User: The target is necrosis-inducing secreted protein 1 from Colletotrichum higginsianum.

Target sequence: RIYGIAFPETVKAGDEVEAVITTENYIQAVQDIAIAFGIATEASAYPETLGNALGSFYLGPEESNTLENITETVTIPAGLAPGQYVVAAGLYSLYGASSSPTLSHYNVTVTVGNVTSETYVGSQR

Starting antibody Fv, numbered sequentially along each chain: VH: EVQLVQSGAEVKKPGSSVKVSCKASGYIFTKFIIHWVRQAPGQGLEWIGEIDPKHRILKYNQKFKDRATLTVDKSTSTAYMELSSLRSEDTAVYYCARNSSKFSPHVMAVWGQGTLVTVSS VL: DIQMTQSPSSVSASVGDRVTITCKASQSIDDYLAWYQQKPGKSPKLLIYKIAGLPSGVPSRFSDSGSGTDFTLTISSLQPEDFATYFCQQDDDDTLTFGGGTKVEIK

Modelled complex:
Amino acid sequence: RIYGIAFPETVKAGDEVEAVITTENYIQAVQDIAIAFGIATEASAYPETLGNALGSFYLGPEESNTLENITETVTIPAGLAPGQYVVAAGLYSLYGASSSPTLSHYNVTVTVGNVTSETYVGSQR
Amino acid sequence: EVQLVQSGAEVKKPGSSVKVSCKASGYIFTKFIIHWVRQAPGQGLEWIGEIDPKHRILKYNQKFKDRATLTVDKSTSTAYMELSSLRSEDTAVYYCARNSSKFSPHVMAVWGQGTLVTVSS
Amino acid sequence: DIQMTQSPSSVSASVGDRVTITCKASQSIDDYLAWYQQKPGKSPKLLIYKIAGLPSGVPSRFSDSGSGTDFTLTISSLQPEDFATYFCQQDDDDTLTFGGGTKVEIK
Repeated sequence: RIYGIAFPETVKAGDEVEAVITTENYIQAVQDIAIAFGIATEASAYPETLGNALGSFYLGPEESNTLENITETVTIPAGLAPGQYVVAAGLYSLYGASSSPTLSHYNVTVTVGNVTSETYVGSQR
Repeated sequence: EVQLVQSGAEVKKPGSSVKVSCKASGYIFTKFIIHWVRQAPGQGLEWIGEIDPKHRILKYNQKFKDRATLTVDKSTSTAYMELSSLRSEDTAVYYCARNSSKFSPHVMAVWGQGTLVTVSS
Repeated sequence: DIQMTQSPSSVSASVGDRVTITCKASQSIDDYLAWYQQKPGKSPKLLIYKIAGLPSGVPSRFSDSGSGTDFTLTISSLQPEDFATYFCQQDDDDTLTFGGGTKVEIK
């Protein structure tokens, strides 16, 4: 199953970056349907929103129940002012034999600055 | 055979830094997570943090976040833990450990031999 | 952080004895618990990961029980090589925490 996301600790506005979707072994089968990413200032990072759209991605059967992390490419909006932002993801999944519909929300704090870092920060589980 | 081989023991003065290395062999380095754990003399185990080498994804125990730095060198399959602003209570054996490939990123299945760091004035 | 409380801190036992060690979590961790064995001067060794069971090469005399907050490691018939310190670890929180350890000594 998916348990979180990771992004570069620092990102440059306008850069393409790899969003990492972190996966783990799980005892039930999971159908991961889709994940969407957004970015917001810390002041506007509300629990039920994702902020400005970074991208959305179909996952489906081939990207469900993987033990390897999933990567998706997003572009950081050009013109973001330097500072701290929250990158958030919304995940829609169907759990187990009953296909129980489940929404998951993940976030990380990133710094918009002069360079996209090689180091990543991971979300809480 | 999967192995983690750590650098040798170090004696440090308070206020200095230490960098412990952990060389991995016998597996694909970027497919597993490296954890760092310490054990003070006669004490239990304390998790410092982890690094996923592929994208250098970092997580720290908040106690160490301001003083610990975890890095990797993919070309040499080596992980590093640096601890700054050393104090006498940082005297401990420092371990690197790798997760299991089949079960959980947070279960430490393979351990290095440990590195004694002694901090004394 | 999830606090792990381990008891007893030590136990004296003879070869062939049944030994039980308890670990209590400050909140439910479901079955996300691991046990480690550490012999003097050696690195810890993974003994059991509860959701995965016993790793290959771990003797069947080792078992665990419990769920939620209360967990028990049992050694059904203590052997000379089992004299060591045992630690539990929770795997349910972003900060991994260990129990204080239980030293199993020769009586």

Advisor: All structures and outcomes here are computed predictions, not measurements.

User: The first design is heavy-chain D52E+H106F. Asp52 grazes target Asn69, while His106 hydrogen-bonds to and rests against target Arg125. What happens?

Advisor: The pair is predicted to strengthen binding and becomes the running best. Glu52 remains marginal, while Phe106 gives up the hydrogen bond and lies against target Tyr3 and Arg125. Aromatic packing may outweigh contacts lost elsewhere, though neither swap is isolated.

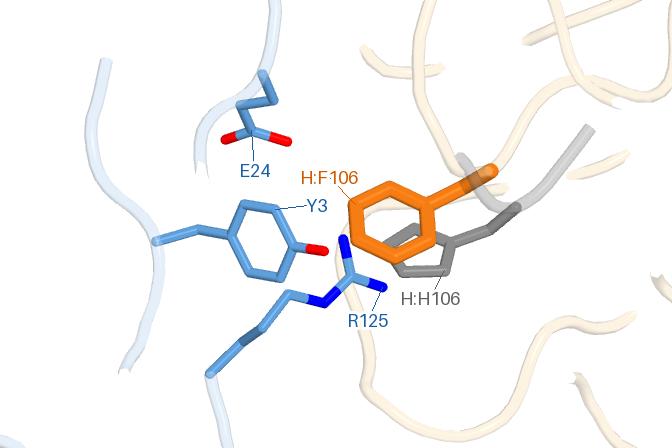
Heavy-chain H106F, old side chain gray and new orange, with target Tyr3, Glu24 and Arg125 in blue. These views use one predicted model apiece and draw its polar contacts as dashes; only those that persist from model to model count as bonds in the text.

User: What about light-chain I51T? Ile51 sits against target Ile27.

Advisor: Predicted binding strengthens slightly, so the swap stays. Thr51 only brushes Ile27, and two heavy-chain backbone hydrogen bonds disappear, so the contacts don't explain the gain.

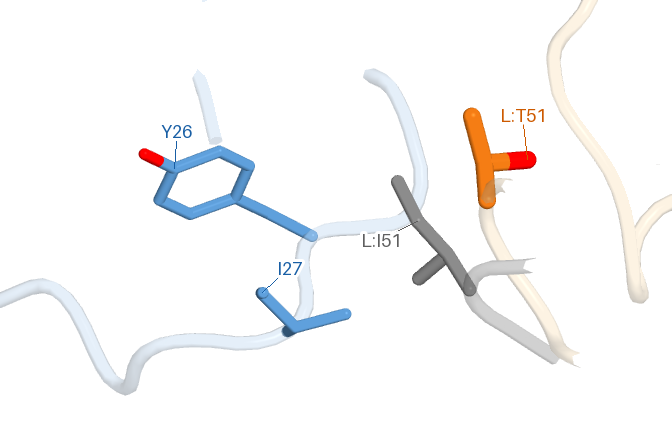
Light-chain I51T beside target Tyr26 and Ile27.

User: Next is heavy-chain R56W+L58K+K102Y with light-chain D91Y. Arg56 and Leu58 contact target Thr119 and pair backbones with target Tyr120, and Arg56 salt-bridges target Glu118. The backbones of Lys102 and Asp91 bond to target Asn25 and Arg125, respectively.

Advisor: This design is predicted to weaken binding greatly and is dropped. Both new tyrosines keep their backbone bonds, but Trp56 and Lys58 lose the Tyr120 pairing, and the salt bridge goes. Disruption along this target strand is the likeliest cause.

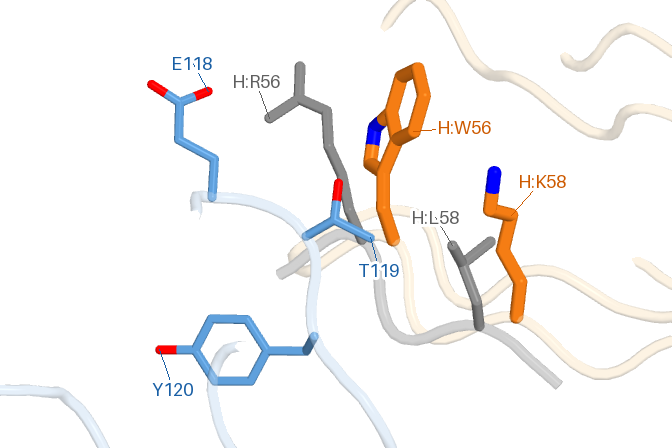
Heavy-chain R56W+L58K with target Glu118, Thr119 and Tyr120.

User: And heavy-chain K102E alone, where the lysine's backbone bonds to target Asn25?

Advisor: It is predicted to strengthen binding slightly and joins the running best. Glu102 keeps the same bond. The charge reversal might help at a distance, but no new contact accounts for it.

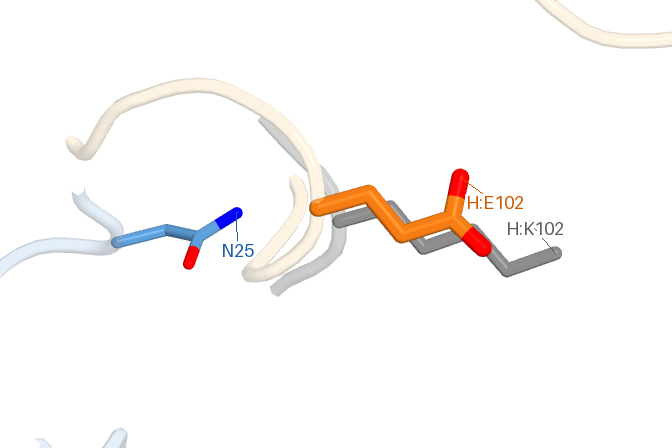
Heavy-chain K102E next to target Asn25.

User: Heavy-chain His55 hydrogen-bonds to target Glu18 and leans on target Val20 and Tyr120. How does H55F fare?

Advisor: Modelled binding weakens slightly, so histidine stays. Phe55 touches all three plus target Thr71 but cannot make the hydrogen bond, and heavy-chain Arg56 loses its salt bridge. Extra packing apparently doesn't repay those polar contacts.

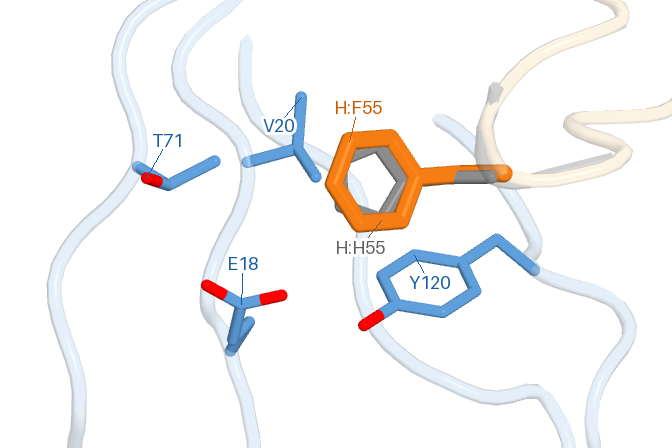
Heavy-chain H55F among target Glu18, Val20, Thr71 and Tyr120.

User: Consider heavy-chain H55Y+I57F+F106V with light-chain D91E. On the target, His55 bonds to Glu18, Ile57 covers Ala6, Val20 and Tyr120, Phe106 meets Tyr3 and Arg125, and the Asp91 backbone bonds to Arg125.

Advisor: Binding is predicted to weaken sharply, and the running best stands. No reliable bound arrangement emerges, so new contacts can't be read. Larger rings at 55 and 57 might crowd the strand, but that is conjecture.

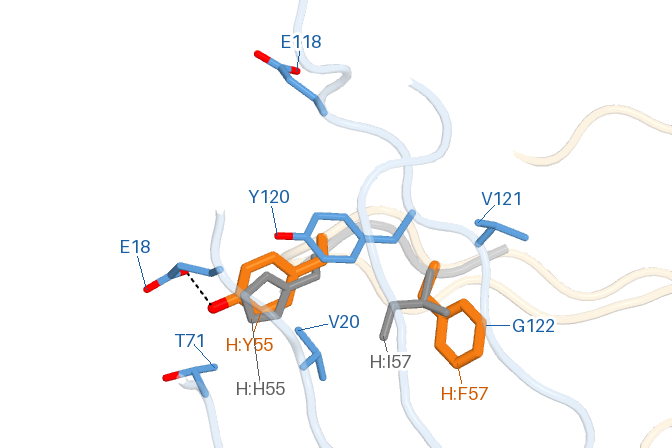
Heavy-chain H55Y+I57F near target Glu18, Val20 and Tyr120.

User: What does heavy-chain F106V do alone, replacing the ring against target Tyr3 and Arg125?

Advisor: It is predicted to weaken binding, so Phe106 remains. Valine still touches Arg125 but misses Tyr3, and a new salt bridge from heavy-chain Glu50 to Arg125 doesn't compensate. It is probably too short to span both residues.

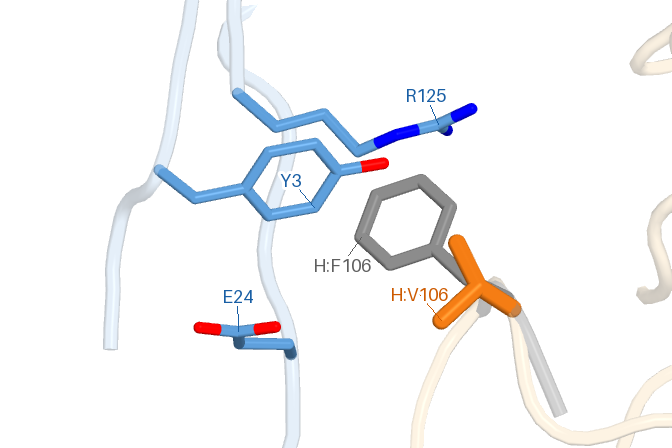
Heavy-chain F106V with target Tyr3, Glu24 and Arg125.

User: Now take heavy-chain I33Y+S101P with light-chain T51Q+A52F. Ile33 grazes target Tyr3, Ser101 grazes target Asn25 and Leu67, and neither light-chain residue holds a steady contact.

Advisor: Together they are predicted to strengthen binding, and all four carry forward. Tyr33 hydrogen-bonds to target Tyr3 and Asn69, and Pro101 settles against Leu67. Phe52 covers target Asn25, Tyr26 and Ile27, which Gln51 only skims. Broader packing on these loops may help, but no single swap can take the credit.

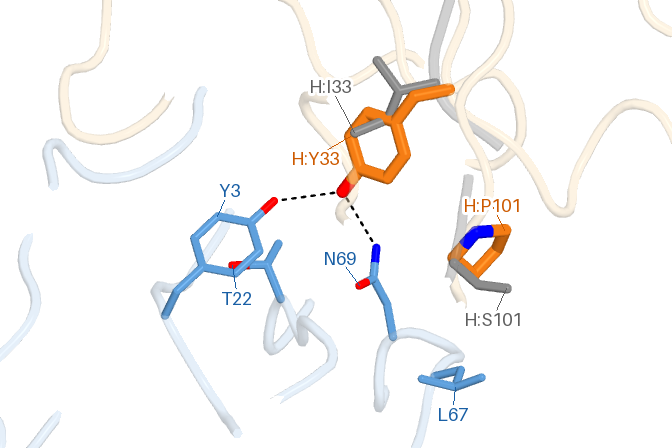
Heavy-chain I33Y+S101P with target Tyr3, Thr22, Leu67 and Asn69.

User: Heavy-chain Glu102 bonds to target Asn25 through its backbone. What about E102S?

Advisor: Predicted binding is essentially unchanged, and Glu102 stays. Serine makes the same backbone bond, suggesting that a negative charge isn't required here.

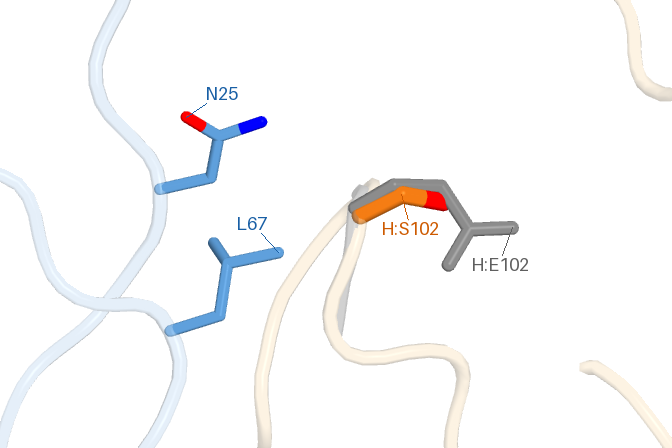
Heavy-chain E102S beside target Asn25 and Leu67.

User: And heavy-chain Y33N, where tyrosine hydrogen-bonds to target Tyr3 and Asn69?

Advisor: Binding is expected to stay about level, so the running best keeps Tyr33. Asn33 has no lasting contact, which suggests those bonds add little net benefit, perhaps because water can replace them.

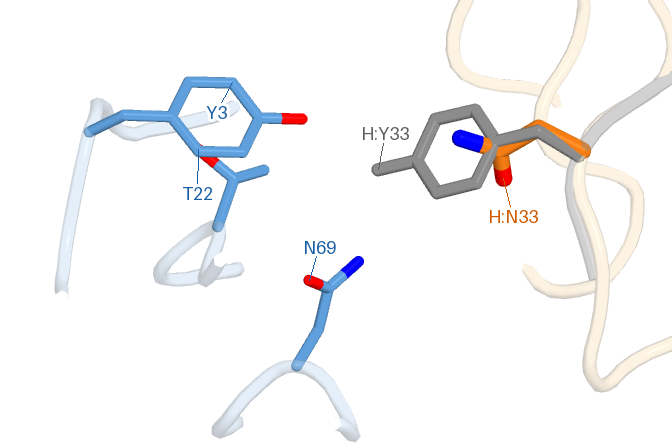
Heavy-chain Y33N with target Tyr3, Thr22 and Asn69.

User: Light-chain Phe52 lies across target Asn25, Tyr26 and Ile27. What does F52Y do?

Advisor: It probably weakens predicted binding and is set aside. Tyr52 keeps the packing and adds hydrogen bonds to that loop's backbone. However, heavy-chain Pro101 leaves target Leu67, and light-chain Asp94 loses its salt bridge to target Arg125. Accommodating the hydroxyl may shift the wider interface.

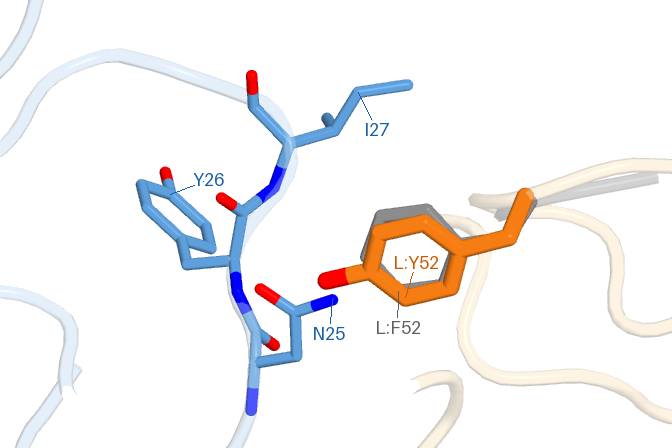
Light-chain F52Y against target Asn25, Tyr26 and Ile27.

User: Next is heavy-chain R56M+F106Q with light-chain Y32R+D94L. Arg56 salt-bridges target Glu118, Phe106 spans target Tyr3 and Arg125, Tyr32 hydrogen-bonds to target Arg1, and Asp94 touches target Gln124 and salt-bridges Arg125.

Advisor: The combination is predicted to weaken binding and isn't kept. Met56 and Leu94 retain packing but lose their salt bridges. Gln106 bonds to Arg125 but leaves Tyr3. Arg32 pairs with target Glu24 while sitting near the positive Arg1 and Arg125. Poorer charge matching and the missing ring could both contribute.

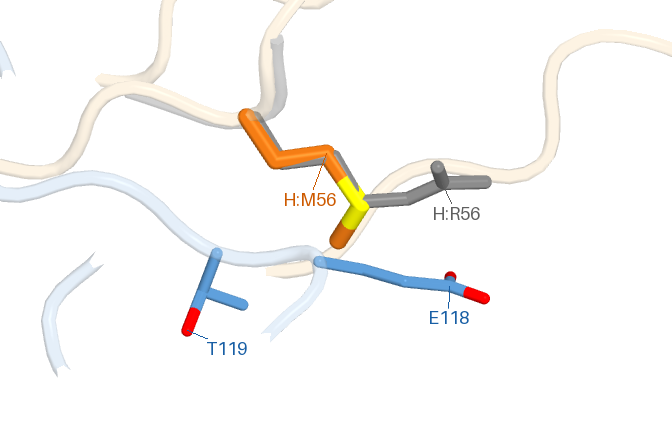
Heavy-chain R56M beside target Glu118 and Thr119.

User: How about light-chain Q51V+D92W? Gln51 skims target Asn25 through Ile27, and Asp92 hardly reaches target Arg125.

Advisor: Little changes in predicted binding, so the running best holds. Val51 just brushes Ile27 and Trp92 just brushes Arg125, so both positions look peripheral.

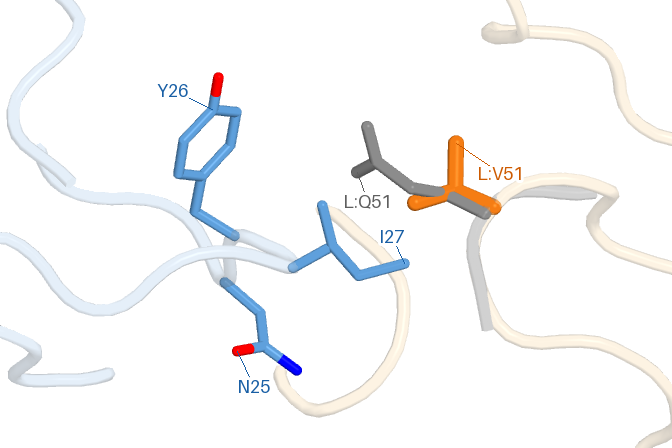
Light-chain Q51V near target Asn25, Tyr26 and Ile27.

User: And light-chain Q51I, restoring the starting residue where glutamine skims that same loop?

Advisor: Computed binding is about the same, and Gln51 stays. Ile51 only grazes target Ile27. The small earlier gain from replacing isoleucine may have depended on its surroundings, which now include light-chain Phe52.

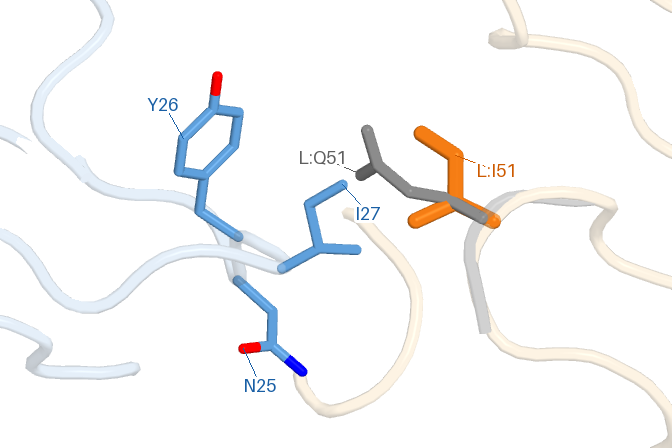
Light-chain Q51I near target Asn25, Tyr26 and Ile27.

User: What happens with heavy-chain P105V+F106K? Pro105 rests on target Tyr3 and Glu24, and Phe106 on target Tyr3 and Arg125.

Advisor: These swaps are predicted to weaken binding and are dropped. Val105 keeps only Tyr3, Lys106 scarcely meets Arg125, and light-chain Asp91 and Asp93 lose their backbone bonds to that arginine. Lost packing and like-charge repulsion are plausible causes.

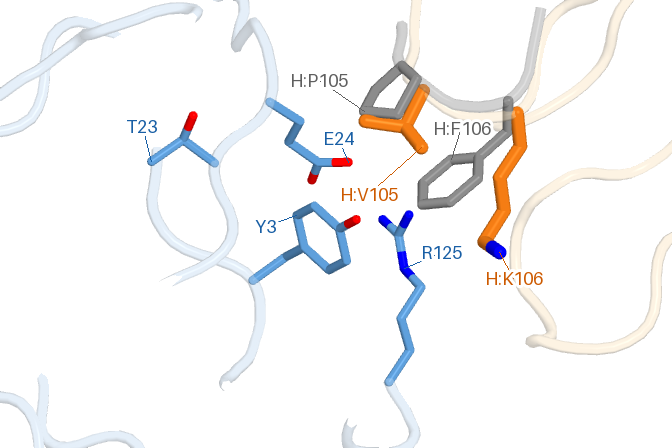
Heavy-chain P105V+F106K with target Tyr3, Thr23, Glu24 and Arg125.

User: Which design is best overall?

Advisor: It carries heavy-chain I33Y+D52E+S101P+K102E+H106F and light-chain I51Q+A52F. It is predicted to bind far more strongly than the start, with a confidently modelled interface.

Final sequence: VH: EVQLVQSGAEVKKPGSSVKVSCKASGYIFTKFYIHWVRQAPGQGLEWIGEIEPKHRILKYNQKFKDRATLTVDKSTSTAYMELSSLRSEDTAVYYCARNSPEFSPFVMAVWGQGTLVTVSS VL: DIQMTQSPSSVSASVGDRVTITCKASQSIDDYLAWYQQKPGKSPKLLIYKQFGLPSGVPSRFSDSGSGTDFTLTISSLQPEDFATYFCQQDDDDTLTFGGGTKVEIK

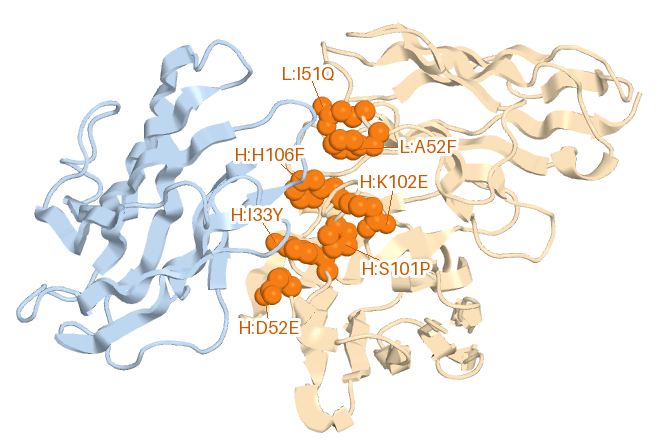
The final complex, target pale blue and binder pale orange, with side chains that differ from the start as orange spheres.

User: What does this target want from a binder?

Advisor: Along target Glu118 to Tyr120, the predictions favor an intact heavy-chain CDR2: His55 hydrogen-bonding to target Glu18, positive Arg56 facing Glu118, and aliphatic Ile57 and Leu58, with backbone pairing to Tyr120 preserved.

Around target Arg125, they favor an aromatic ring at heavy-chain 106 that also reaches target Tyr3, with heavy-chain Pro105 and acidic light-chain Asp94 alongside. Nonpolar light-chain Phe52 and heavy-chain Pro101 appear to suit the target's Asn25 to Ile27 loop and Leu67, though their gain came within a group. Heavy-chain 33 and 102 and light-chain 51 look tolerant.

The predictions argue against bulky aromatic swaps in heavy-chain CDR2, removing the ring at heavy-chain 106, and probably adding positive charge near target Arg125 or a hydroxyl to light-chain Phe52.